# Designing a minibinder against an acyl-CoA thioesterase

The target is an acyl-CoA thioesterase from Ahrensia, or possibly one domain of it: MNLVFRLLWVIITAFRRSKLGMMEESVITLRVMPNDLDTNIHMNNGRYLTIMDLGRVDFIIRSGMAKQLREQKWYPVVGSAKISYKRSLSPFQRYELKTRVHGWDEKWIYLEQEFVVGDVLYARGIVKTLFLKDGHKVPSSQVTHAIGYDGPSPEINPADEQALS

The starting minibinder has 88 residues: SHFSNPDNMSEEEVEALFQIALDVALEVYGDRDPEEIRAAFDYIKEQYEKNKDKNPKKAMRAFMLARIGVLLFGDSFEEIKEFFKSLQ

Folding the sequences together gives this model.
Amino acid sequence: MNLVFRLLWVIITAFRRSKLGMMEESVITLRVMPNDLDTNIHMNNGRYLTIMDLGRVDFIIRSGMAKQLREQKWYPVVGSAKISYKRSLSPFQRYELKTRVHGWDEKWIYLEQEFVVGDVLYARGIVKTLFLKDGHKVPSSQVTHAIGYDGPSPEINPADEQALS
Amino acid sequence: SHFSNPDNMSEEEVEALFQIALDVALEVYGDRDPEEIRAAFDYIKEQYEKNKDKNPKKAMRAFMLARIGVLLFGDSFEEIKEFFKSLQ
């Protein structure tokens, strides 16, 4: 329930925030809320994956990707995601969620997402996504071109690629 | 900030968020008939008011999801009506 409020708030604010280039980083500020917690008073592992959606929504709106999804009738698909936990977020802790493109191959676009407090990394996620049009995969270069990037992909970390295979 | 905590919003804060969501929809979809957008938002509010006493949490979730549909996916008024019909 409260996640739907957060999602609407992120959408509304993203439309009013500055535009991002495809290789720029989205940053949103969040707070650990009581319904984010498990019985051990730590943020629930499944909640991390759900909160990561908020960061991706801010990124896709501000990068112009959301407009392309609507105009091209592209449907986004998360193929897999992996999260590495370094530190537990405490109740009511303010944190930043950072979202950026890690790289892409012909099929998959890899997004890196980090949960940080100040300069300290609390959790790191890597997510691979693709887009469908009429049930067919849209080549990654067509996706990156649509949002104004015609350069090459950065190198994809082999460990991240293997972890998501 | 205008909204300090989306998880613990007062009724007044929720109404302000609704008005901002409408304003954003009108800006983003400036090439659509603004009265169609307003009608969709009015319908969402009517559905919330109709159901809030029976199941307030379900009504609020549907209310928020419908606005997300308009803002993020560009849902039309007809699509919003169908969304609420599917919840019955």

The site centers on the target's largely hydrophobic N-terminal helix, running from Val4 and Phe5 through Leu8, Ile11 and Ile12 to Phe15 and Arg16, with Ile61 and Arg70 nearby. The binder meets it with helices 1 and 3 and its loops. All structures and binding outcomes here are computed predictions, not measurements.

Each candidate is built on and compared with the template, the best design so far. Residues belong to the binder unless assigned to the target.

## Glu27→Leu/Leu71→Met

Glu27, in helix 1, forms a salt bridge with target Arg16, and Leu71, in helix 3, lies against target Ile11. Binding-wise, this variant is predicted to be severely impaired. No reliable pose emerges. Leucine cannot pair with arginine and methionine adds flexibility, so either could be responsible.

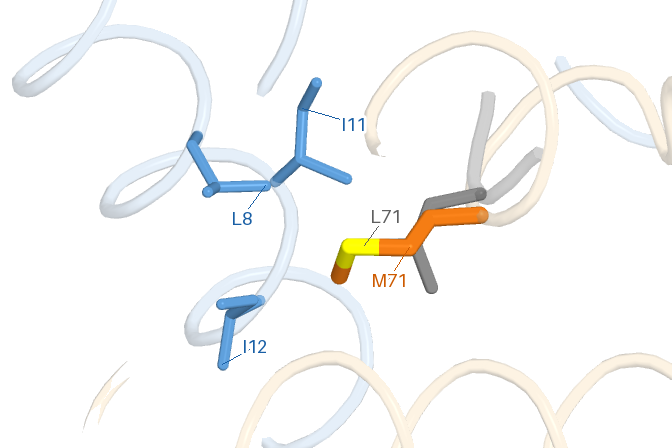
Leu71→Met overlaid on the template's pose near target Leu8, Ile11 and Ile12, with the old side chain gray, the new one orange and the target's residues blue. In every panel, a dashed line is a polar contact in that particular model; a bond that most other predictions lack is treated as absent in the text.

## Asp75→Gly/Phe77→Tyr

Neither Asp75, in a loop, nor Phe77, in helix 4, keeps a lasting hold on the target. The predicted binding verdict: much worse. The complex cannot be placed with confidence. Contacts do not explain this, though the swaps might unsettle the binder's fold.

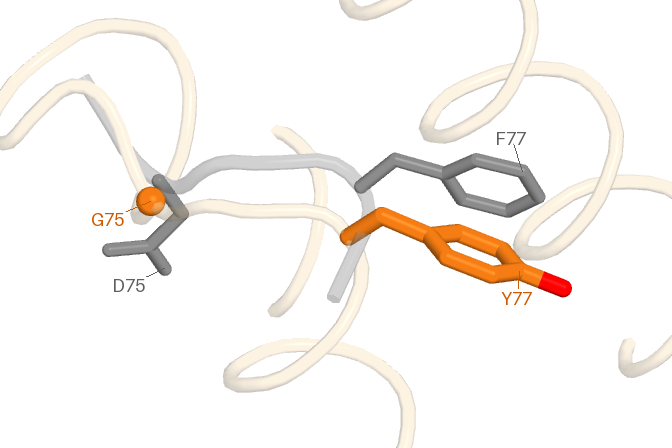
Asp75→Gly/Phe77→Tyr, with no target residue close enough to draw.

## Val28→Tyr/Ile68→Met

Val28, in helix 1, touches target Phe15, while Ile68, in helix 3, nestles among target Leu7, Leu8 and Ile11. The computed outcome is a large loss of binding. The pose is uncertain, perhaps because longer side chains fit poorly where compact, branched ones sat.

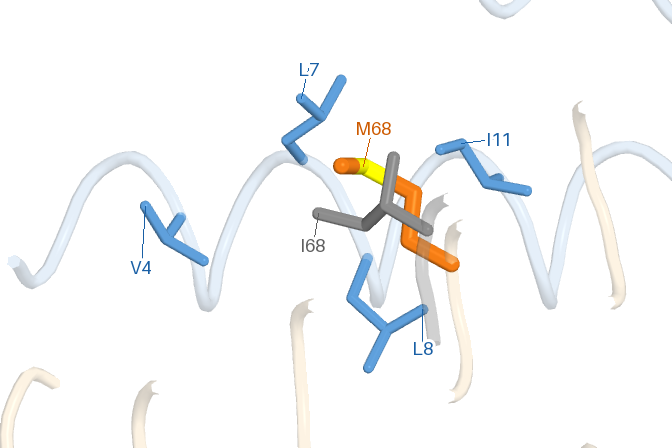
Ile68→Met beside target Val4, Leu7, Leu8 and Ile11.

## Asn5→Trp/Glu27→Gln

Asn5, in the N-terminal loop, touches target Met33, and Glu27 pairs with target Arg16. For predicted binding, this mutant looks like a long step backward. It finds no dependable pose. Both neutral replacements for Glu27 have now fared badly, suggesting that the charge matters, though each came with another swap.

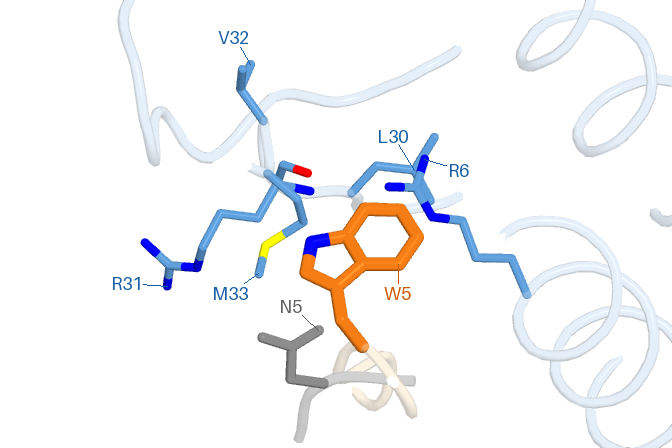
Asn5→Trp near target Arg6, Arg31 and Met33.

## Ile20→Glu/Glu27→Asp

Along helix 1, Ile20 rests on target Ile12 and Glu27 pairs with target Arg16. In the model, binding is greatly improved, and this candidate becomes the template.

Glu20 keeps the Ile12 contact and adds a salt bridge to Arg16, while the shorter Asp27 preserves the existing one. Flanking the arginine with acids plausibly explains the gain, although neither swap is tested alone. Loop residues Pro6 and Asp7 also pick up contacts with target Trp9 and Arg31, respectively.

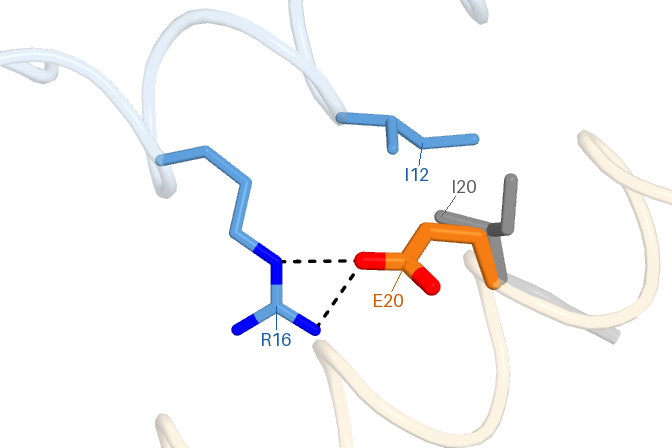
Ile20→Glu beside target Ile12 and Arg16.

## Glu20→Thr/Met64→Gln

Glu20 reaches target Ile12 and Arg16, and Met64, in helix 3, covers target Met1, Val4, Phe5 and Leu8. The verdict on modelled binding: sharply worsened. Thr20 touches only Ile12, Asp27 also loses its salt bridge, and Gln64 keeps just Val4 and Phe5. Lost charge pairing and thinner hydrophobic cover probably both contribute.

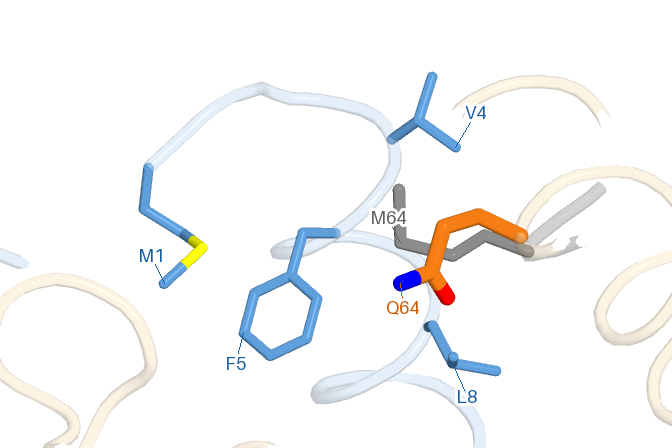
Met64→Gln beside target Met1, Val4, Phe5 and Leu8.

## Phe3→Ser/Leu71→Tyr

Phe3, in the N-terminal loop, grazes target Trp9 and Thr13, while Leu71 contacts target Ile11 and Ile12. The predicted result is a steep drop in binding. No convincing pose forms. Tyrosine may crowd the isoleucines, or serine may leave the loop without a hydrophobic support.

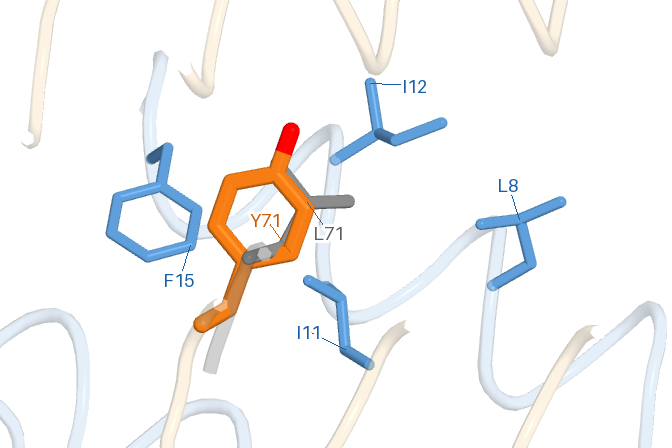
Leu71→Tyr near target Leu8, Ile11, Ile12 and Phe15.

## Tyr29→Leu/Arg61→Tyr

Loop residue Tyr29 lies against target Arg70 and hydrogen-bonds to it, while Arg61, in helix 3, brushes target Val4. This mutant looks like a major setback for computed binding. Tyr61 settles onto Val4, and Leu29 still touches Arg70 but without the hydrogen bond. A flat ring may suit arginine better than leucine does.

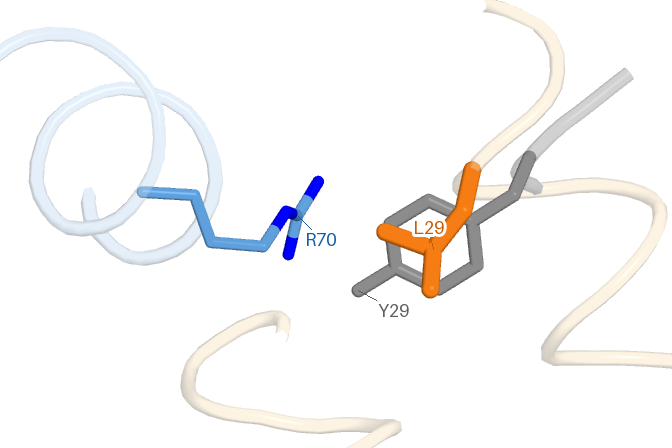
Tyr29→Leu beside target Arg70.

## Glu20→Asp/Leu72→Glu

Glu20 contacts target Ile12 and Arg16. Leu72, in helix 3, sits against target Ile11 and Ile61 and makes a backbone hydrogen bond to target Arg70. Binding is expected to be badly impaired. The pose is unresolved, and the likelier cause is the charge forced into a hydrophobic patch at position 72.

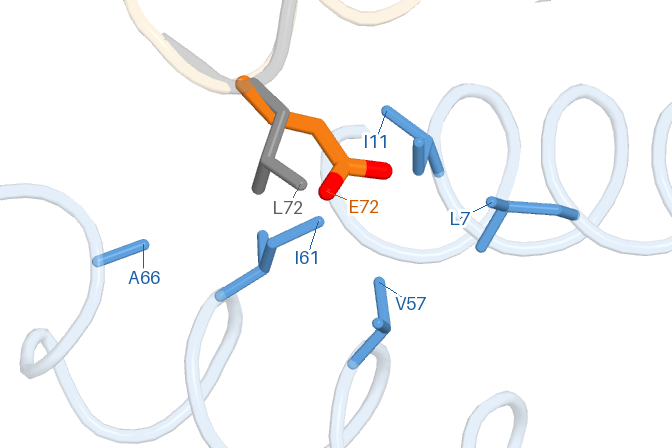
Leu72→Glu overlaid on the template's pose near target Leu7, Ile11 and Ile61.

## Tyr29→Ser/Met64→Asn

Tyr29 holds target Arg70, and Met64 spans target Met1, Val4, Phe5 and Leu8. The prediction for binding: far worse. The binder shifts, Ser29 has no lasting contact, and Asn64 reaches only Val4 and Leu8. These small polar residues probably leave both patches poorly covered.

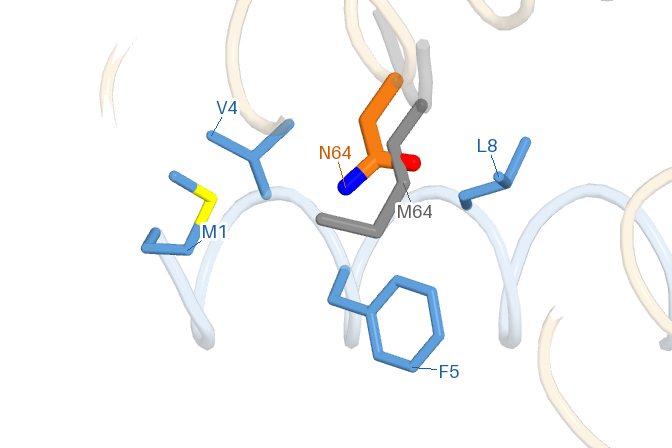
Met64→Asn near target Met1, Val4, Phe5 and Leu8.

## Glu20→Asp/Met64→Phe

Glu20 pairs with target Arg16 beside Ile12, and Met64 covers the start of the target helix. The outcome is no real change in predicted binding, so the template stays.

Asp20 retains the salt bridge and the Ile12 contact, and Phe64 lies on target Val4, Phe5 and Leu8. Preserving an acid and a large hydrophobe seems sufficient. This also points to Glu72 as the trouble in the earlier Asp20 candidate.

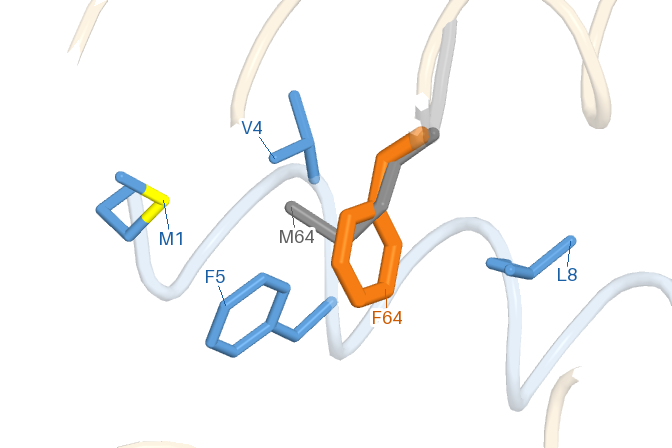
Met64→Phe beside target Met1, Val4, Phe5 and Leu8.

## Ser4→Glu/Asp23→Glu

Ser4, in the N-terminal loop, skims target Trp9, and Asp23, in helix 1, skims target Arg16. In modelled binding, this mutant takes a big step back. Glu4 forms salt bridges with target Arg31 and Arg94, while Glu23 remains marginal. Meanwhile Asp7 loses its bonds to target Arg6 and Arg31, and Pro6 leaves target Trp9. The new bridges may come at the cost of the loop's fit.

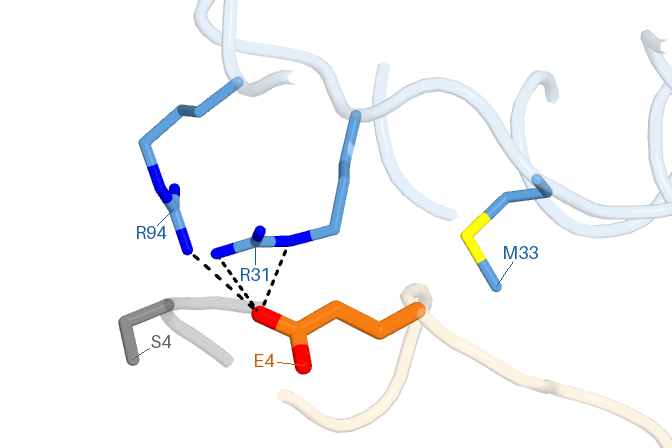
Ser4→Glu near target Arg31, Met33 and Arg94, with the old binder overlaid on the new pose.

## Glu20→Ala/Met64→Gln

Glu20 contacts target Ile12 and Arg16, and Met64 contacts target Met1, Val4, Phe5 and Leu8. Computed binding is heavily impaired. Ala20 keeps only Ile12, and Gln64 only Val4. As with Thr20/Gln64, the costs of removing the acid and the hydrophobe cannot be separated.

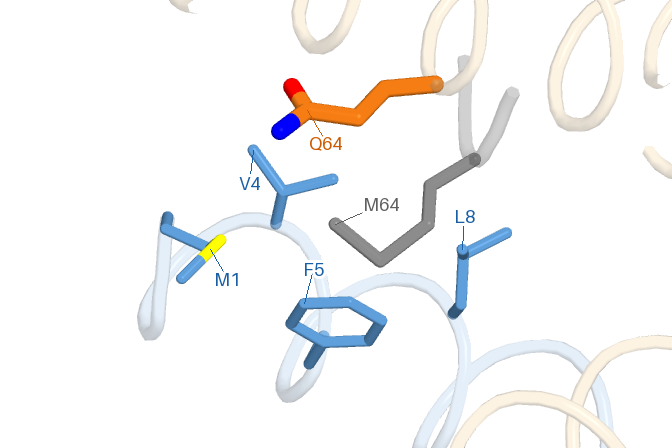
Met64→Gln near target Met1, Val4, Phe5 and Leu8.

## Gly30→Pro/Arg67→Gln

Gly30 is a loop residue with no regular target contact, and Arg67, in helix 3, leans on target Leu8. The predicted binding verdict: improved, making this the new template.

Pro30 stays off the target and Gln67 still touches Leu8. Elsewhere, Phe3, Pro6 and Leu17 gain contacts with target Trp9, Phe5 and Leu8, respectively, while Asp7 lets go of target Arg31. Proline may stiffen the loop, and glutamine removes a charge beside a hydrophobic surface, but neither can take sole credit.

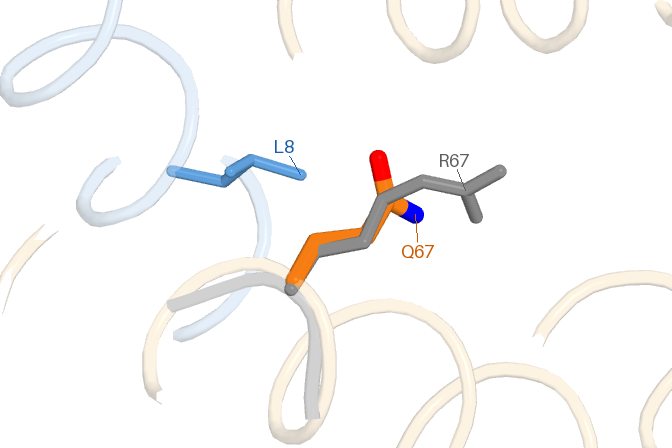
Arg67→Gln beside target Leu8.

## Asp7→Thr/Leu72→Phe

Asp7 now only brushes target Asn2, while Leu72 rests on target Ile11 and Ile61. The expected outcome is essentially unchanged binding, and neither swap is kept. Thr7 remains peripheral. Phe72 adds target Val57 and Ile60 and preserves the backbone bond to target Arg70. The patch seems to accept a larger hydrophobe without rewarding it.

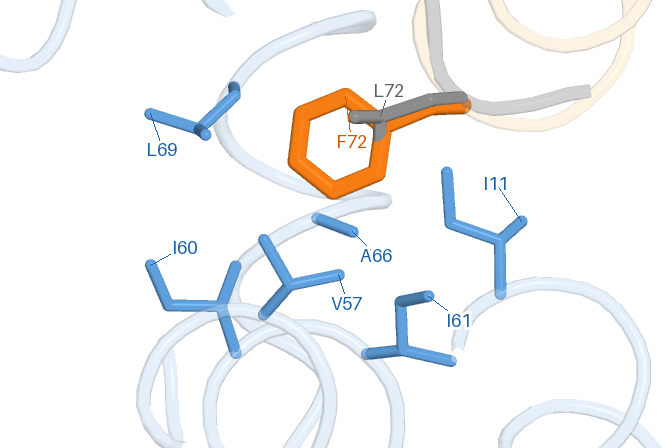
Leu72→Phe among target Ile11, Val57, Ile60 and Ile61.

## Pro6→Leu/Tyr29→Trp

Pro6 touches target Phe5, and Tyr29 engages target Arg70. For predicted binding, this mutant looks like a step backward. Leu6 extends to target Arg6 and Trp9. Trp29 still touches Arg70, but the hydrogen bonds to it from position 29 and the Leu72 backbone vanish. The bulkier ring may fit less well, or the loop may miss proline's rigidity.

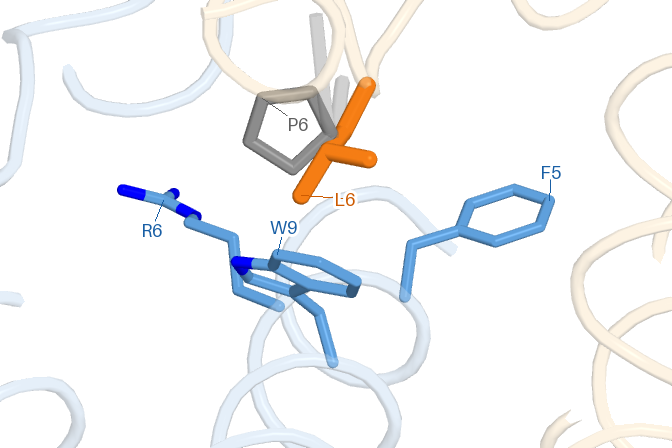
Pro6→Leu beside target Phe5, Arg6 and Trp9.

## Pro6→Phe/Asp7→Tyr

Pro6 rests on target Phe5, and Asp7 grazes target Asn2. Binding-wise, the variant is predicted to be about the same, and the template stands. Phe6 contacts target Phe5 and Arg6, and Tyr7 reaches target Met33, Pro34 and Asn35. These edge contacts apparently add little, and proline seems replaceable, shifting suspicion in the previous candidate toward Trp29.

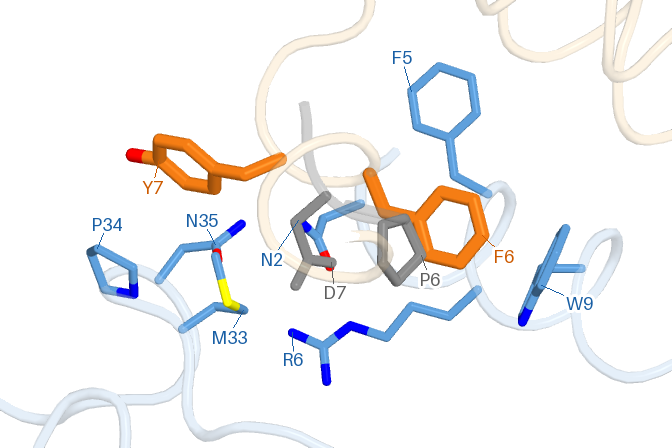
Pro6→Phe/Asp7→Tyr near target Phe5, Arg6, Met33, Pro34 and Asn35.

## Tyr29→Phe/Lys57→Met

Tyr29 packs and hydrogen-bonds with target Arg70, and Lys57, in helix 3, touches target Met1. The computed binding verdict: steady, so the swaps are not adopted. Phe29 and Met57 keep their respective partners, but Arg70 loses its hydrogen bonds from position 29 and the Leu72 backbone. Unless Met57 compensates, ring shape matters more than those bonds.

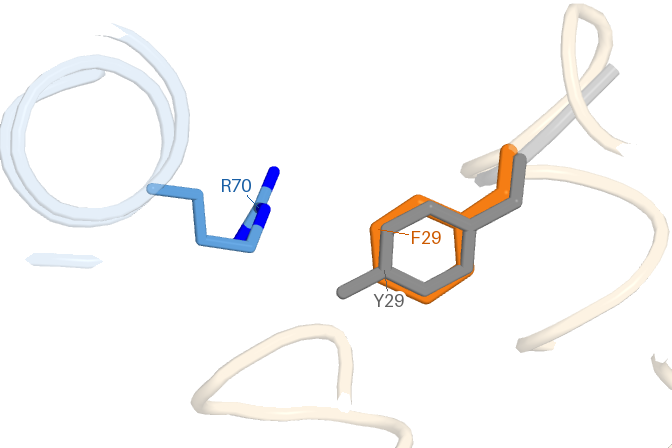
Tyr29→Phe beside target Arg70.

## What this target wants

The best design carries Ile20→Glu/Glu27→Asp and Gly30→Pro/Arg67→Gln. Its interface is confidently modelled, and it is predicted to bind far better than the starting design.

Its sequence is: SHFSNPDNMSEEEVEALFQEALDVALDVYPDRDPEEIRAAFDYIKEQYEKNKDKNPKKAMRAFMLAQIGVLLFGDSFEEIKEFFKSLQ

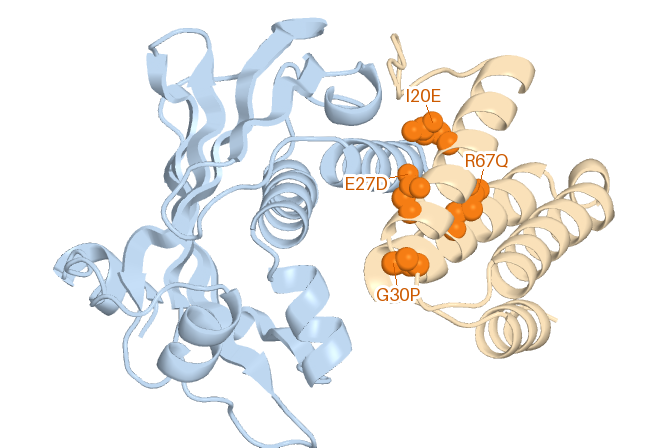
The final complex, with the target pale blue, the binder pale orange and the side chains changed from the start as orange spheres.

Because all swaps came in pairs, preferences at single positions are inferences. The predictions favor hydrophobic cover along the target's N-terminal helix: methionine or phenylalanine at 64 over target Val4, Phe5 and Leu8, Ile68 and Leu71 against target Ile11, and leucine or phenylalanine at 72 toward target Ile61. Leu17, Ala21, Val24 and Val28 continue that cover over target Ile12 and Phe15.

They also favor acids at both 20 and 27 around target Arg16, tyrosine or phenylalanine at 29 against target Arg70, and Pro30 together with Gln67.

They argue against neutralizing either acid, placing polar residues at 64 or a charge at 72, lengthening the side chains at 28, 68 or 71, and disturbing Asp75 and Phe77. Extra contacts from the binder's N-terminal loop are no guarantee of better predicted binding.